A histidine in a loop between two helical stretches is the landmark of this site on a SET domain-containing protein from Clupeocephala. Nonpolar side chains lie beside it, and nearby loops offer backbone groups for hydrogen bonding.

The target sequence, which may be one domain of the protein, is: MGPLQKMAATRTRRTKLSPKDEAAYFSSMIKDKDGFDIKYINSVKGRGVFSCRHFQKGDFLVEYRGDVITKQEYERRLRVYHRALEGFLFEFRFNGKQLWVDAAREDGSLGRLVNDDHMNPNSKMKTITVDRKPHLCLFAIKDISPGGRD

The starting design, a 67-residue minibinder, is: MYEIDAREYFKSMELVVGDPADLAELRRLRAEYRRDGAEAVREALEAFDARIQAKGKLPVPFRIVFD

This is the structural model for those sequences.
Amino acid sequence: MGPLQKMAATRTRRTKLSPKDEAAYFSSMIKDKDGFDIKYINSVKGRGVFSCRHFQKGDFLVEYRGDVITKQEYERRLRVYHRALEGFLFEFRFNGKQLWVDAAREDGSLGRLVNDDHMNPNSKMKTITVDRKPHLCLFAIKDISPGGRD
Amino acid sequence: MYEIDAREYFKSMELVVGDPADLAELRRLRAEYRRDGAEAVREALEAFDARIQAKGKLPVPFRIVFD
């Protein structure tokens, strides 16, 4: 049974998905799950993402959603982007190939705002495969309490 | 807050702004900038950026520098 078929059955019966299966579901739907707030931090960091519910170690949090690009396109974007935007380019490997996710474009997603001190130290980025495409997803590495404190 | 001149702002933000209406406005301002220079668009571009920042849609906060 594939992740999407398992998610459909789970929604009917409200069965809990594994963190990986949940990540695949939300990635395939191009959606973020509930449980987060966006708050202004300061003029240097801008906005950040904070939990508004409890998460357990291992839980799926958010996808780092953006354009998946090759080295040639990465180099082209670096020539155009202001220095401040370079931090949205996240390098990873998939099937031996060097790729990046560029999350600089505003698309309403939460993951691109997780560069604050709250979520980043409490999570780990993992590559998951959905429909043979790579998605970068954040998973909790320890319990996270509501209000963004851990 | 990062400092960015008008030229860099247009180049970067055309790739970053997702809302089609905001992108269209940015492009109109860029055309005016190319035609009439940075000071001609200063007030309109600052107002545009303030509206975008108020929406919470910017990837990072910028301070636009005109010179």

All structures and shifts in binding described here come from calculation, not experiment.

Initially, the binder's Tyr2, Ile4 and Phe62 surround that histidine, His82, while Ser12 hydrogen-bonds to its backbone. Leu15 and Val16 in the binder's first helix reach target residues Val80, Tyr81 and Ala104 through Glu106. In a later binder loop, Pro59 and Val60 rest against target Phe88.

## Design 1: the second helix

L29I leaves computed binding essentially unchanged. Neither side chain keeps contact with the target, although binder Gln53 gains a backbone hydrogen bond to target Arg47. The starting design remains the current lead.

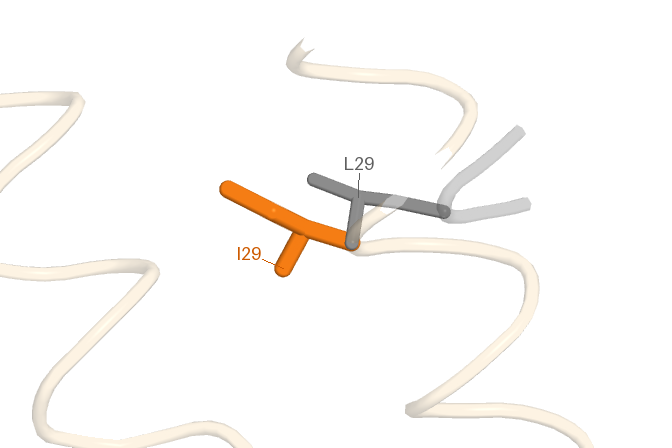
L29I has no target residue near enough to draw; close-ups show the old side chain in gray, the new in orange and target residues in blue. Here and below, any dashes link polar atoms that lie close in one sampled model; some don't hold up in repeat predictions, and the text doesn't count them.

## Design 2: positions 4 and 11

Together, I4T and K11W are predicted to destabilize the complex. In the current lead, Ile4 lies against target His82, and Lys11 grazes target Val80. The variant cannot be placed reliably, so lost nonpolar contact and excess bulk are both only possibilities.

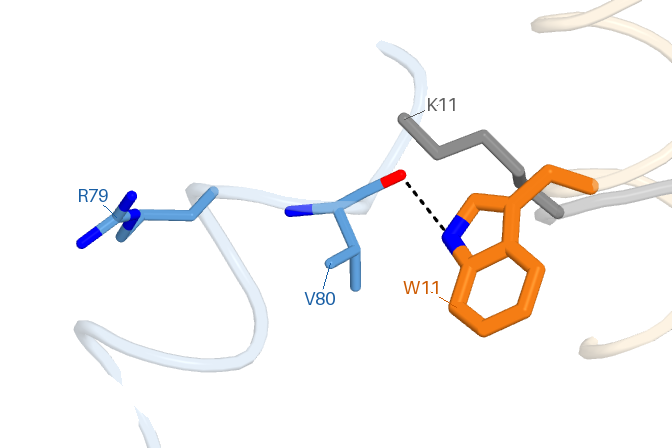
K11W beside target Arg79 and Val80.

## Design 3: positions 8, 57 and 61

The calculation disfavors the combination of E8N, K57E and P61F. The original residues brush target His82 and meet target Glu106 and Gly46, respectively. Glu57 might repel Glu106, but no dependable model of this complex emerges to test the idea.

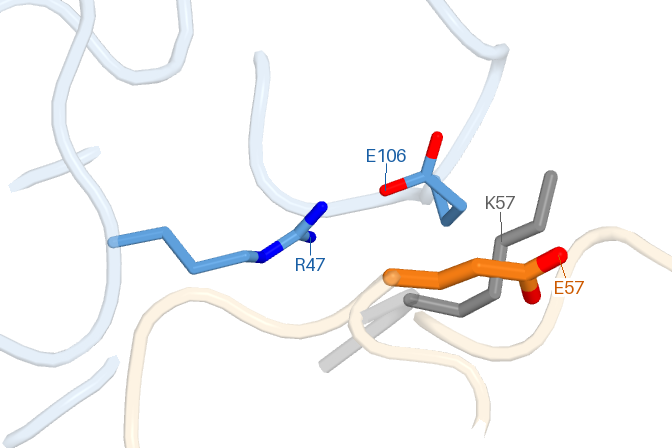
K57E with target Arg47 and Glu106.

## Design 4: positions 15, 57 and 62

With L15M, K57A and F62I, computed binding holds level, and the current lead stays. Met15 keeps target Tyr81 but loses Val80, while Ile62 gives up nearly all the phenylalanine's packing. A new backbone hydrogen bond from Ala57 to target Arg112 may offset these losses.

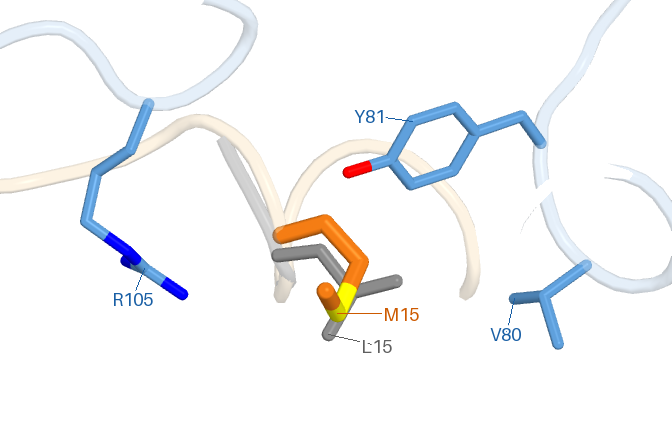
L15M among target Val80, Tyr81 and Arg105.

## Design 5: positions 16 and 59

Pairing V16L with P59M sends computed binding down. Val16 normally touches target Ala104 and shares a backbone hydrogen bond with Glu106, while Pro59 covers target Leu85 and Phe88. The new arrangement is too uncertain to blame either replacement.

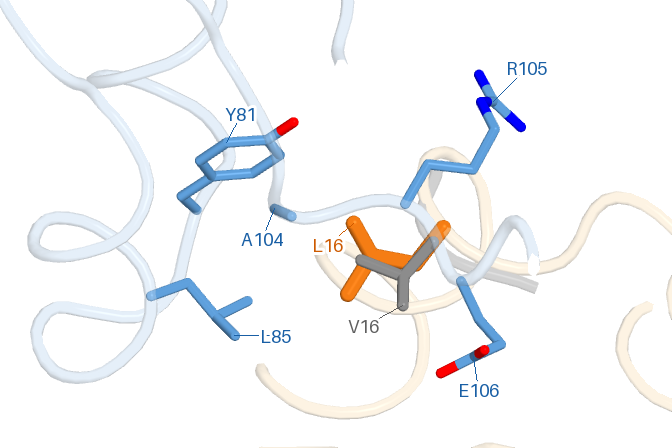
V16L with target Tyr81, Leu85 and Ala104 through Glu106.

## Design 6: positions 2 and 16

Y2Q with V16L is neither favored nor disfavored by the calculation, and is not kept. Gln2 retains target Ala84 but releases His82. Leu16 loses the bond to target Glu106 yet spreads across Tyr81, Leu85, Ala104 and Arg105. Tolerance of leucine here casts suspicion on P59M in the previous design, without proving it responsible.

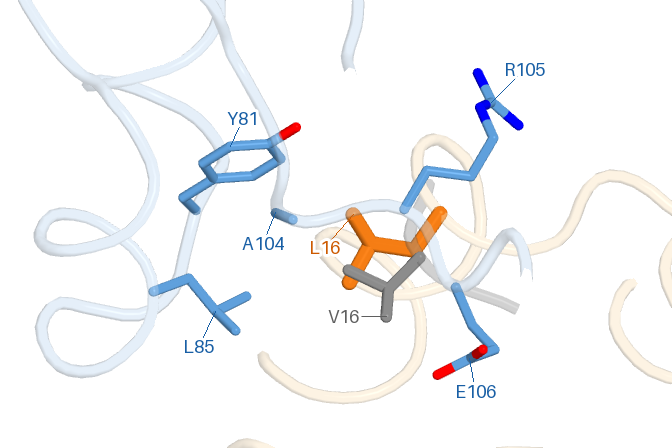
V16L near target Tyr81, Leu85, Ala104, Arg105 and Glu106.

## Design 7: position 15

L15H makes no appreciable difference to predicted stability, so the current lead stands. Histidine lacks leucine's contact with target Val80, but both touches and hydrogen-bonds to Tyr81, and the backbone bond to Arg105 survives. The polar ring apparently trades packing for a hydrogen bond.

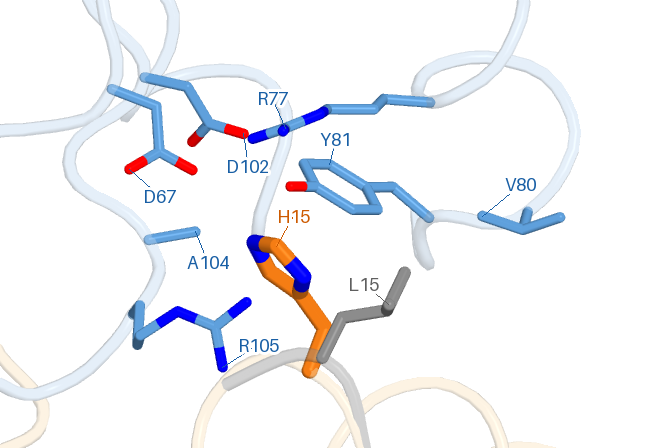
L15H with target residues including Arg77, Val80, Tyr81 and Arg105.

## Design 8: position 12

S12Y is disfavored by the calculation. Serine's short side chain reaches the backbone of target His82, and tyrosine probably cannot fit so close or reproduce that bond. The variant has no trustworthy modelled position.

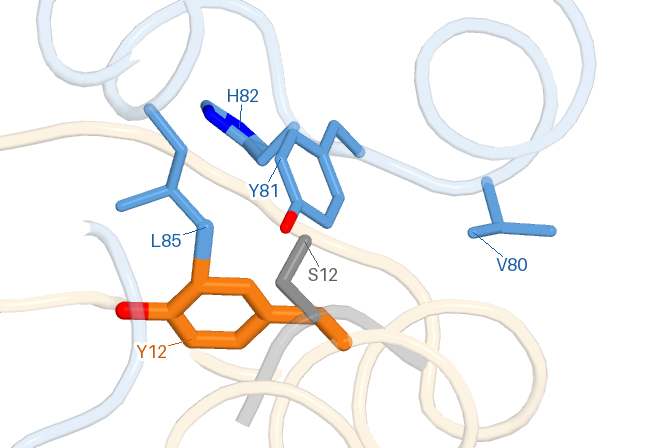
S12Y beside target Val80, Tyr81, His82 and Leu85.

## Design 9: positions 2 and 62

Computed binding goes down when Y2E accompanies F62L. Both original rings lie against target His82 and Ala84, and without them the binder's placement becomes uncertain. Earlier designs tolerate losing one or the other, so losing both may strip too much from this patch; the added charge could also matter.

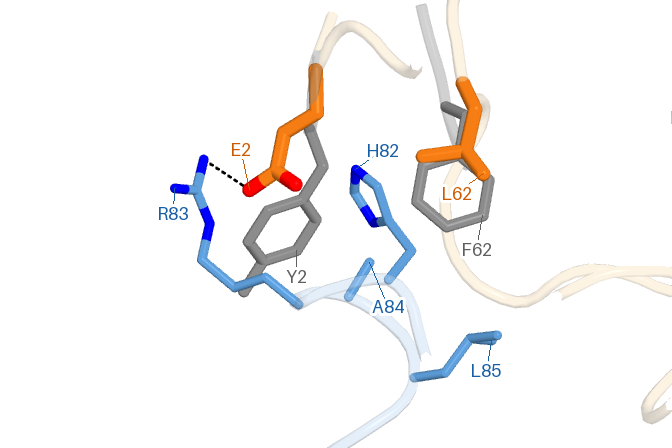
Y2E and F62L around target His82 through Leu85.

## Design 10: positions 55 and 67

K55A and D67E are together predicted to stabilize the complex, and this design becomes the current lead. Neither position, one in the third helix and the other at the chain's end, holds a lasting target contact before or after. The contacts do not explain the gain.

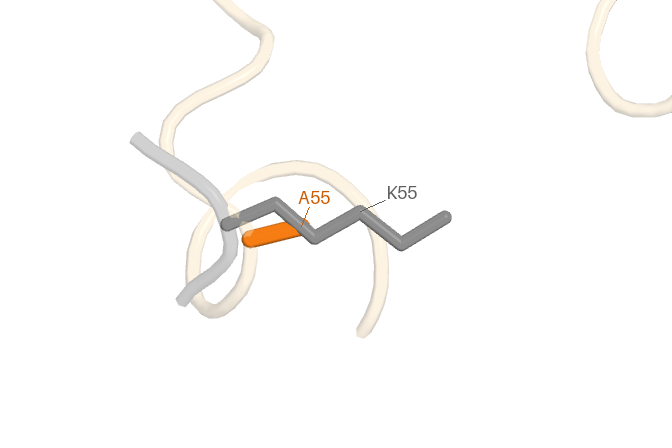
K55A, with no target residue within drawing distance.

## Design 11: position 13

M13V lowers computed binding and is dropped. Methionine in the first helix just reaches target Leu85, whereas valine does not. Valine's branching near the backbone also suits helices poorly, which may contribute.

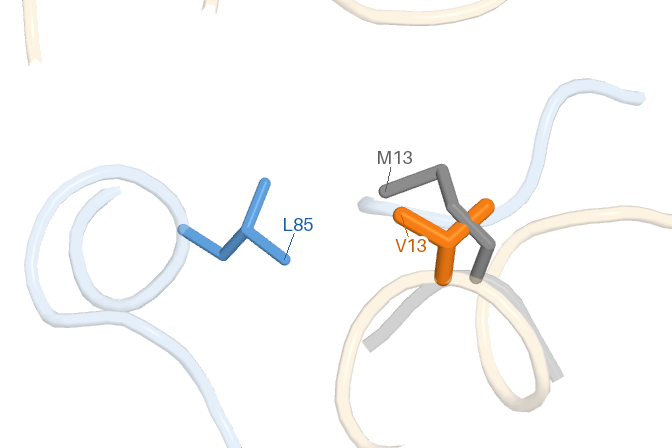
M13V and target Leu85.

## Design 12: positions 5, 59 and 65

The set D5S, P59L and V65R is predicted to destabilize the complex. Leu59 keeps target Phe88 and exchanges Leu85 for Arg47 and Leu113. Meanwhile, binder Met1 and Pro61 lose target Ser43, and Pro61 also leaves Gly46. Loop positions 5 and 65 make no persistent target contact, but could affect the binder's shape, so the cause is unresolved.

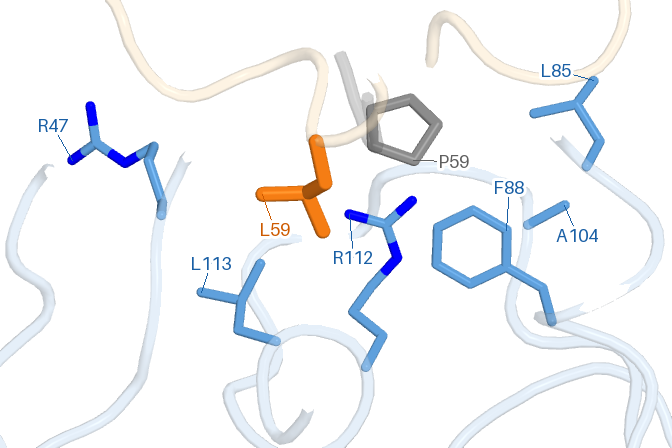
P59L with target residues including Arg47, Leu85, Phe88 and Leu113.

## Design 13: position 60

The calculation favors V60I, which joins the current lead. Both side chains rest on target Phe88, and isoleucine's extra carbon plausibly fills the space beside the ring better. Binder Ser12 also gains contact with target Tyr81.

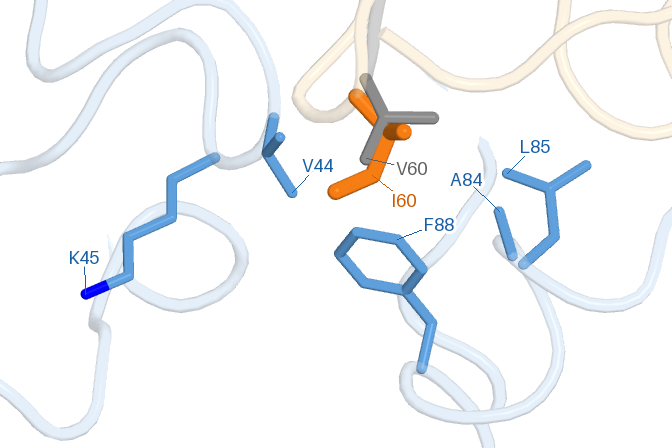
V60I amid target Val44, Lys45, Ala84, Leu85 and Phe88.

## Design 14: positions 12 and 15

With S12I and L15E, computed binding goes down sharply. In the current lead, Ser12 bonds to the backbone of target Val80 and His82, and Leu15 lies against target Arg77, Val80 and Tyr81. No reliable structure results, but removing the hydroxyl while putting a charge into a packed position probably disrupts this helix's fit.

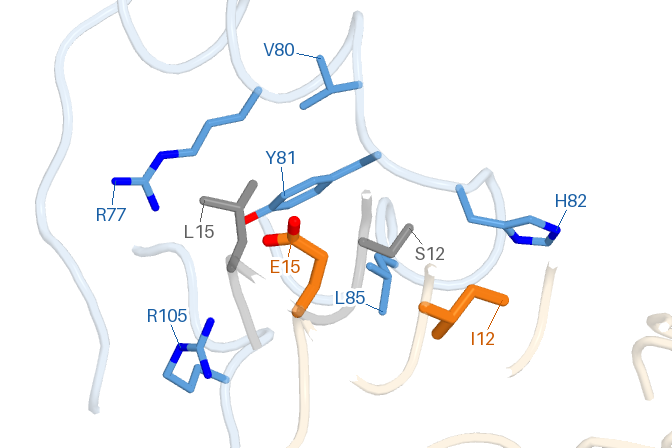
S12I and L15E facing target residues including Arg77, Val80, Tyr81 and His82.

## Design 15: position 2

Y2I is predicted to destabilize the complex. Tyrosine spans target Val44, His82 and Ala84, whereas isoleucine reaches only Ala84, suggesting that the ring's breadth matters. Glutamine's similar loss in design 6 may have been masked by the accompanying Leu16.

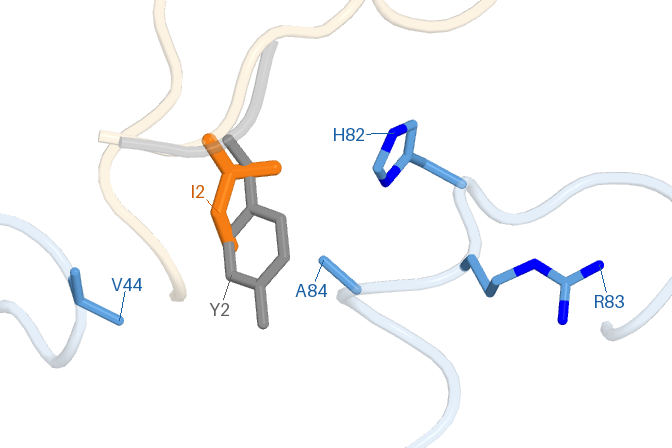
Y2I with target Val44, His82, Arg83 and Ala84.

## Design 16: positions 11, 49 and 59

Computed binding goes up with K11D, D49N and P59L, and all three enter the current lead. Asp11 settles against target Val80, while Asn49 makes no lasting contact. Leu59 keeps target Phe88, adds Arg47 and Leu113, and forms a backbone hydrogen bond to Glu106. The backbones of binder Glu14 and Val17 also bond to target Arg105. Since P59L appears in the disfavored design 12 as well, its companions seem to matter.

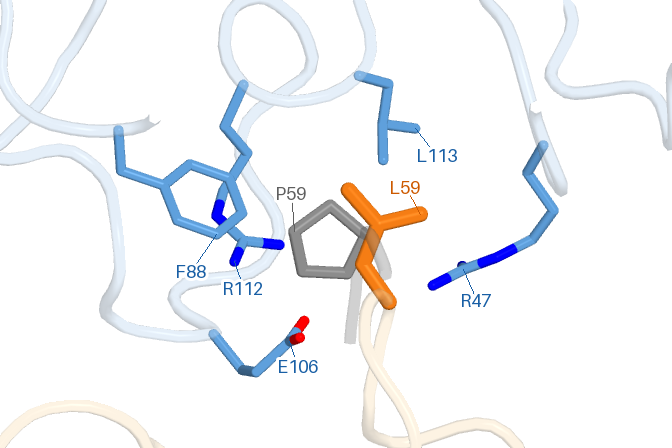
P59L among target Arg47, Phe88, Glu106, Arg112 and Leu113.

## Design 17: position 59

L59K is favored by the calculation and carried forward. Lysine preserves leucine's contacts with target Phe88 and Leu113 and the bond to Glu106, while adding hydrogen bonds to the backbone of target Lys45 and Arg47. Its hydrocarbon stem apparently supplies the packing while its amino group reaches backbone oxygens. Binder Met1 and Tyr2 also regain target Ser43 and Val44, respectively.

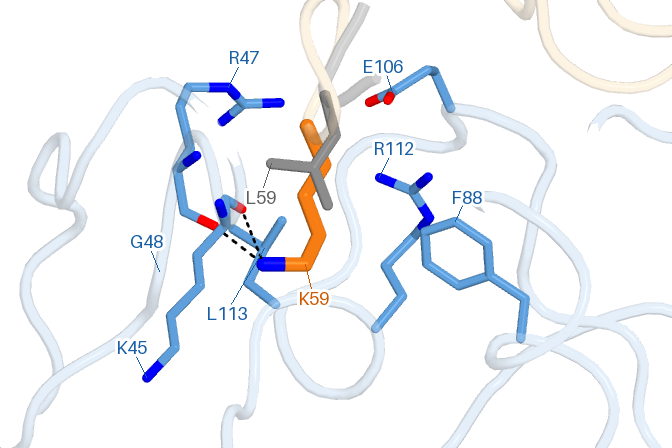
L59K with target residues including Lys45, Arg47, Phe88, Glu106 and Leu113.

## What the target favors

Design 17 is the best overall, with predicted binding far above that of the start. It carries K11D, D49N, K55A, P59K, V60I and D67E.

Its sequence is: MYEIDAREYFDSMELVVGDPADLAELRRLRAEYRRDGAEAVREALEAFNARIQAAGKLKIPFRIVFE

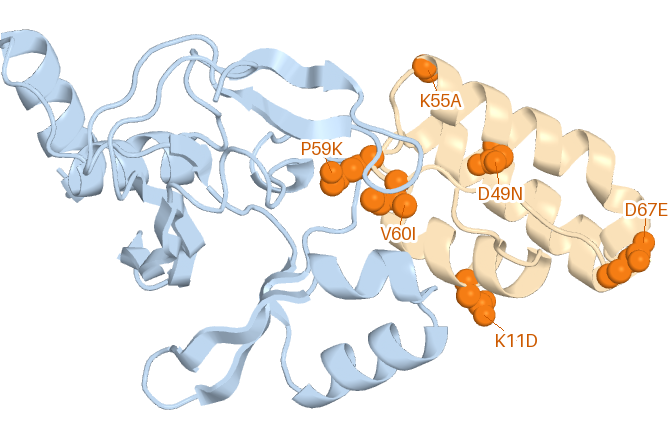
The final complex, with the target in pale blue, the binder in pale orange and side chains changed from the start as orange spheres.

The predictions favor a binder that surrounds target His82 and Ala84 with aromatic rings at positions 2 and 62, supported by Ile4. In the first helix, they favor a small hydrogen-bonding serine at 12 and uncharged packing residues at 15 and 16, where some variation is tolerated. Against target Phe88, they prefer isoleucine at 60 and lysine at 59, which combines nonpolar contact with bonds to the target backbone.

The calculations argue against bulk at binder position 12, valine at 13, isoleucine at 2 and removing both aromatic rings together. The largest predicted loss comes from combining a nonpolar residue at 12 with a negative charge at 15.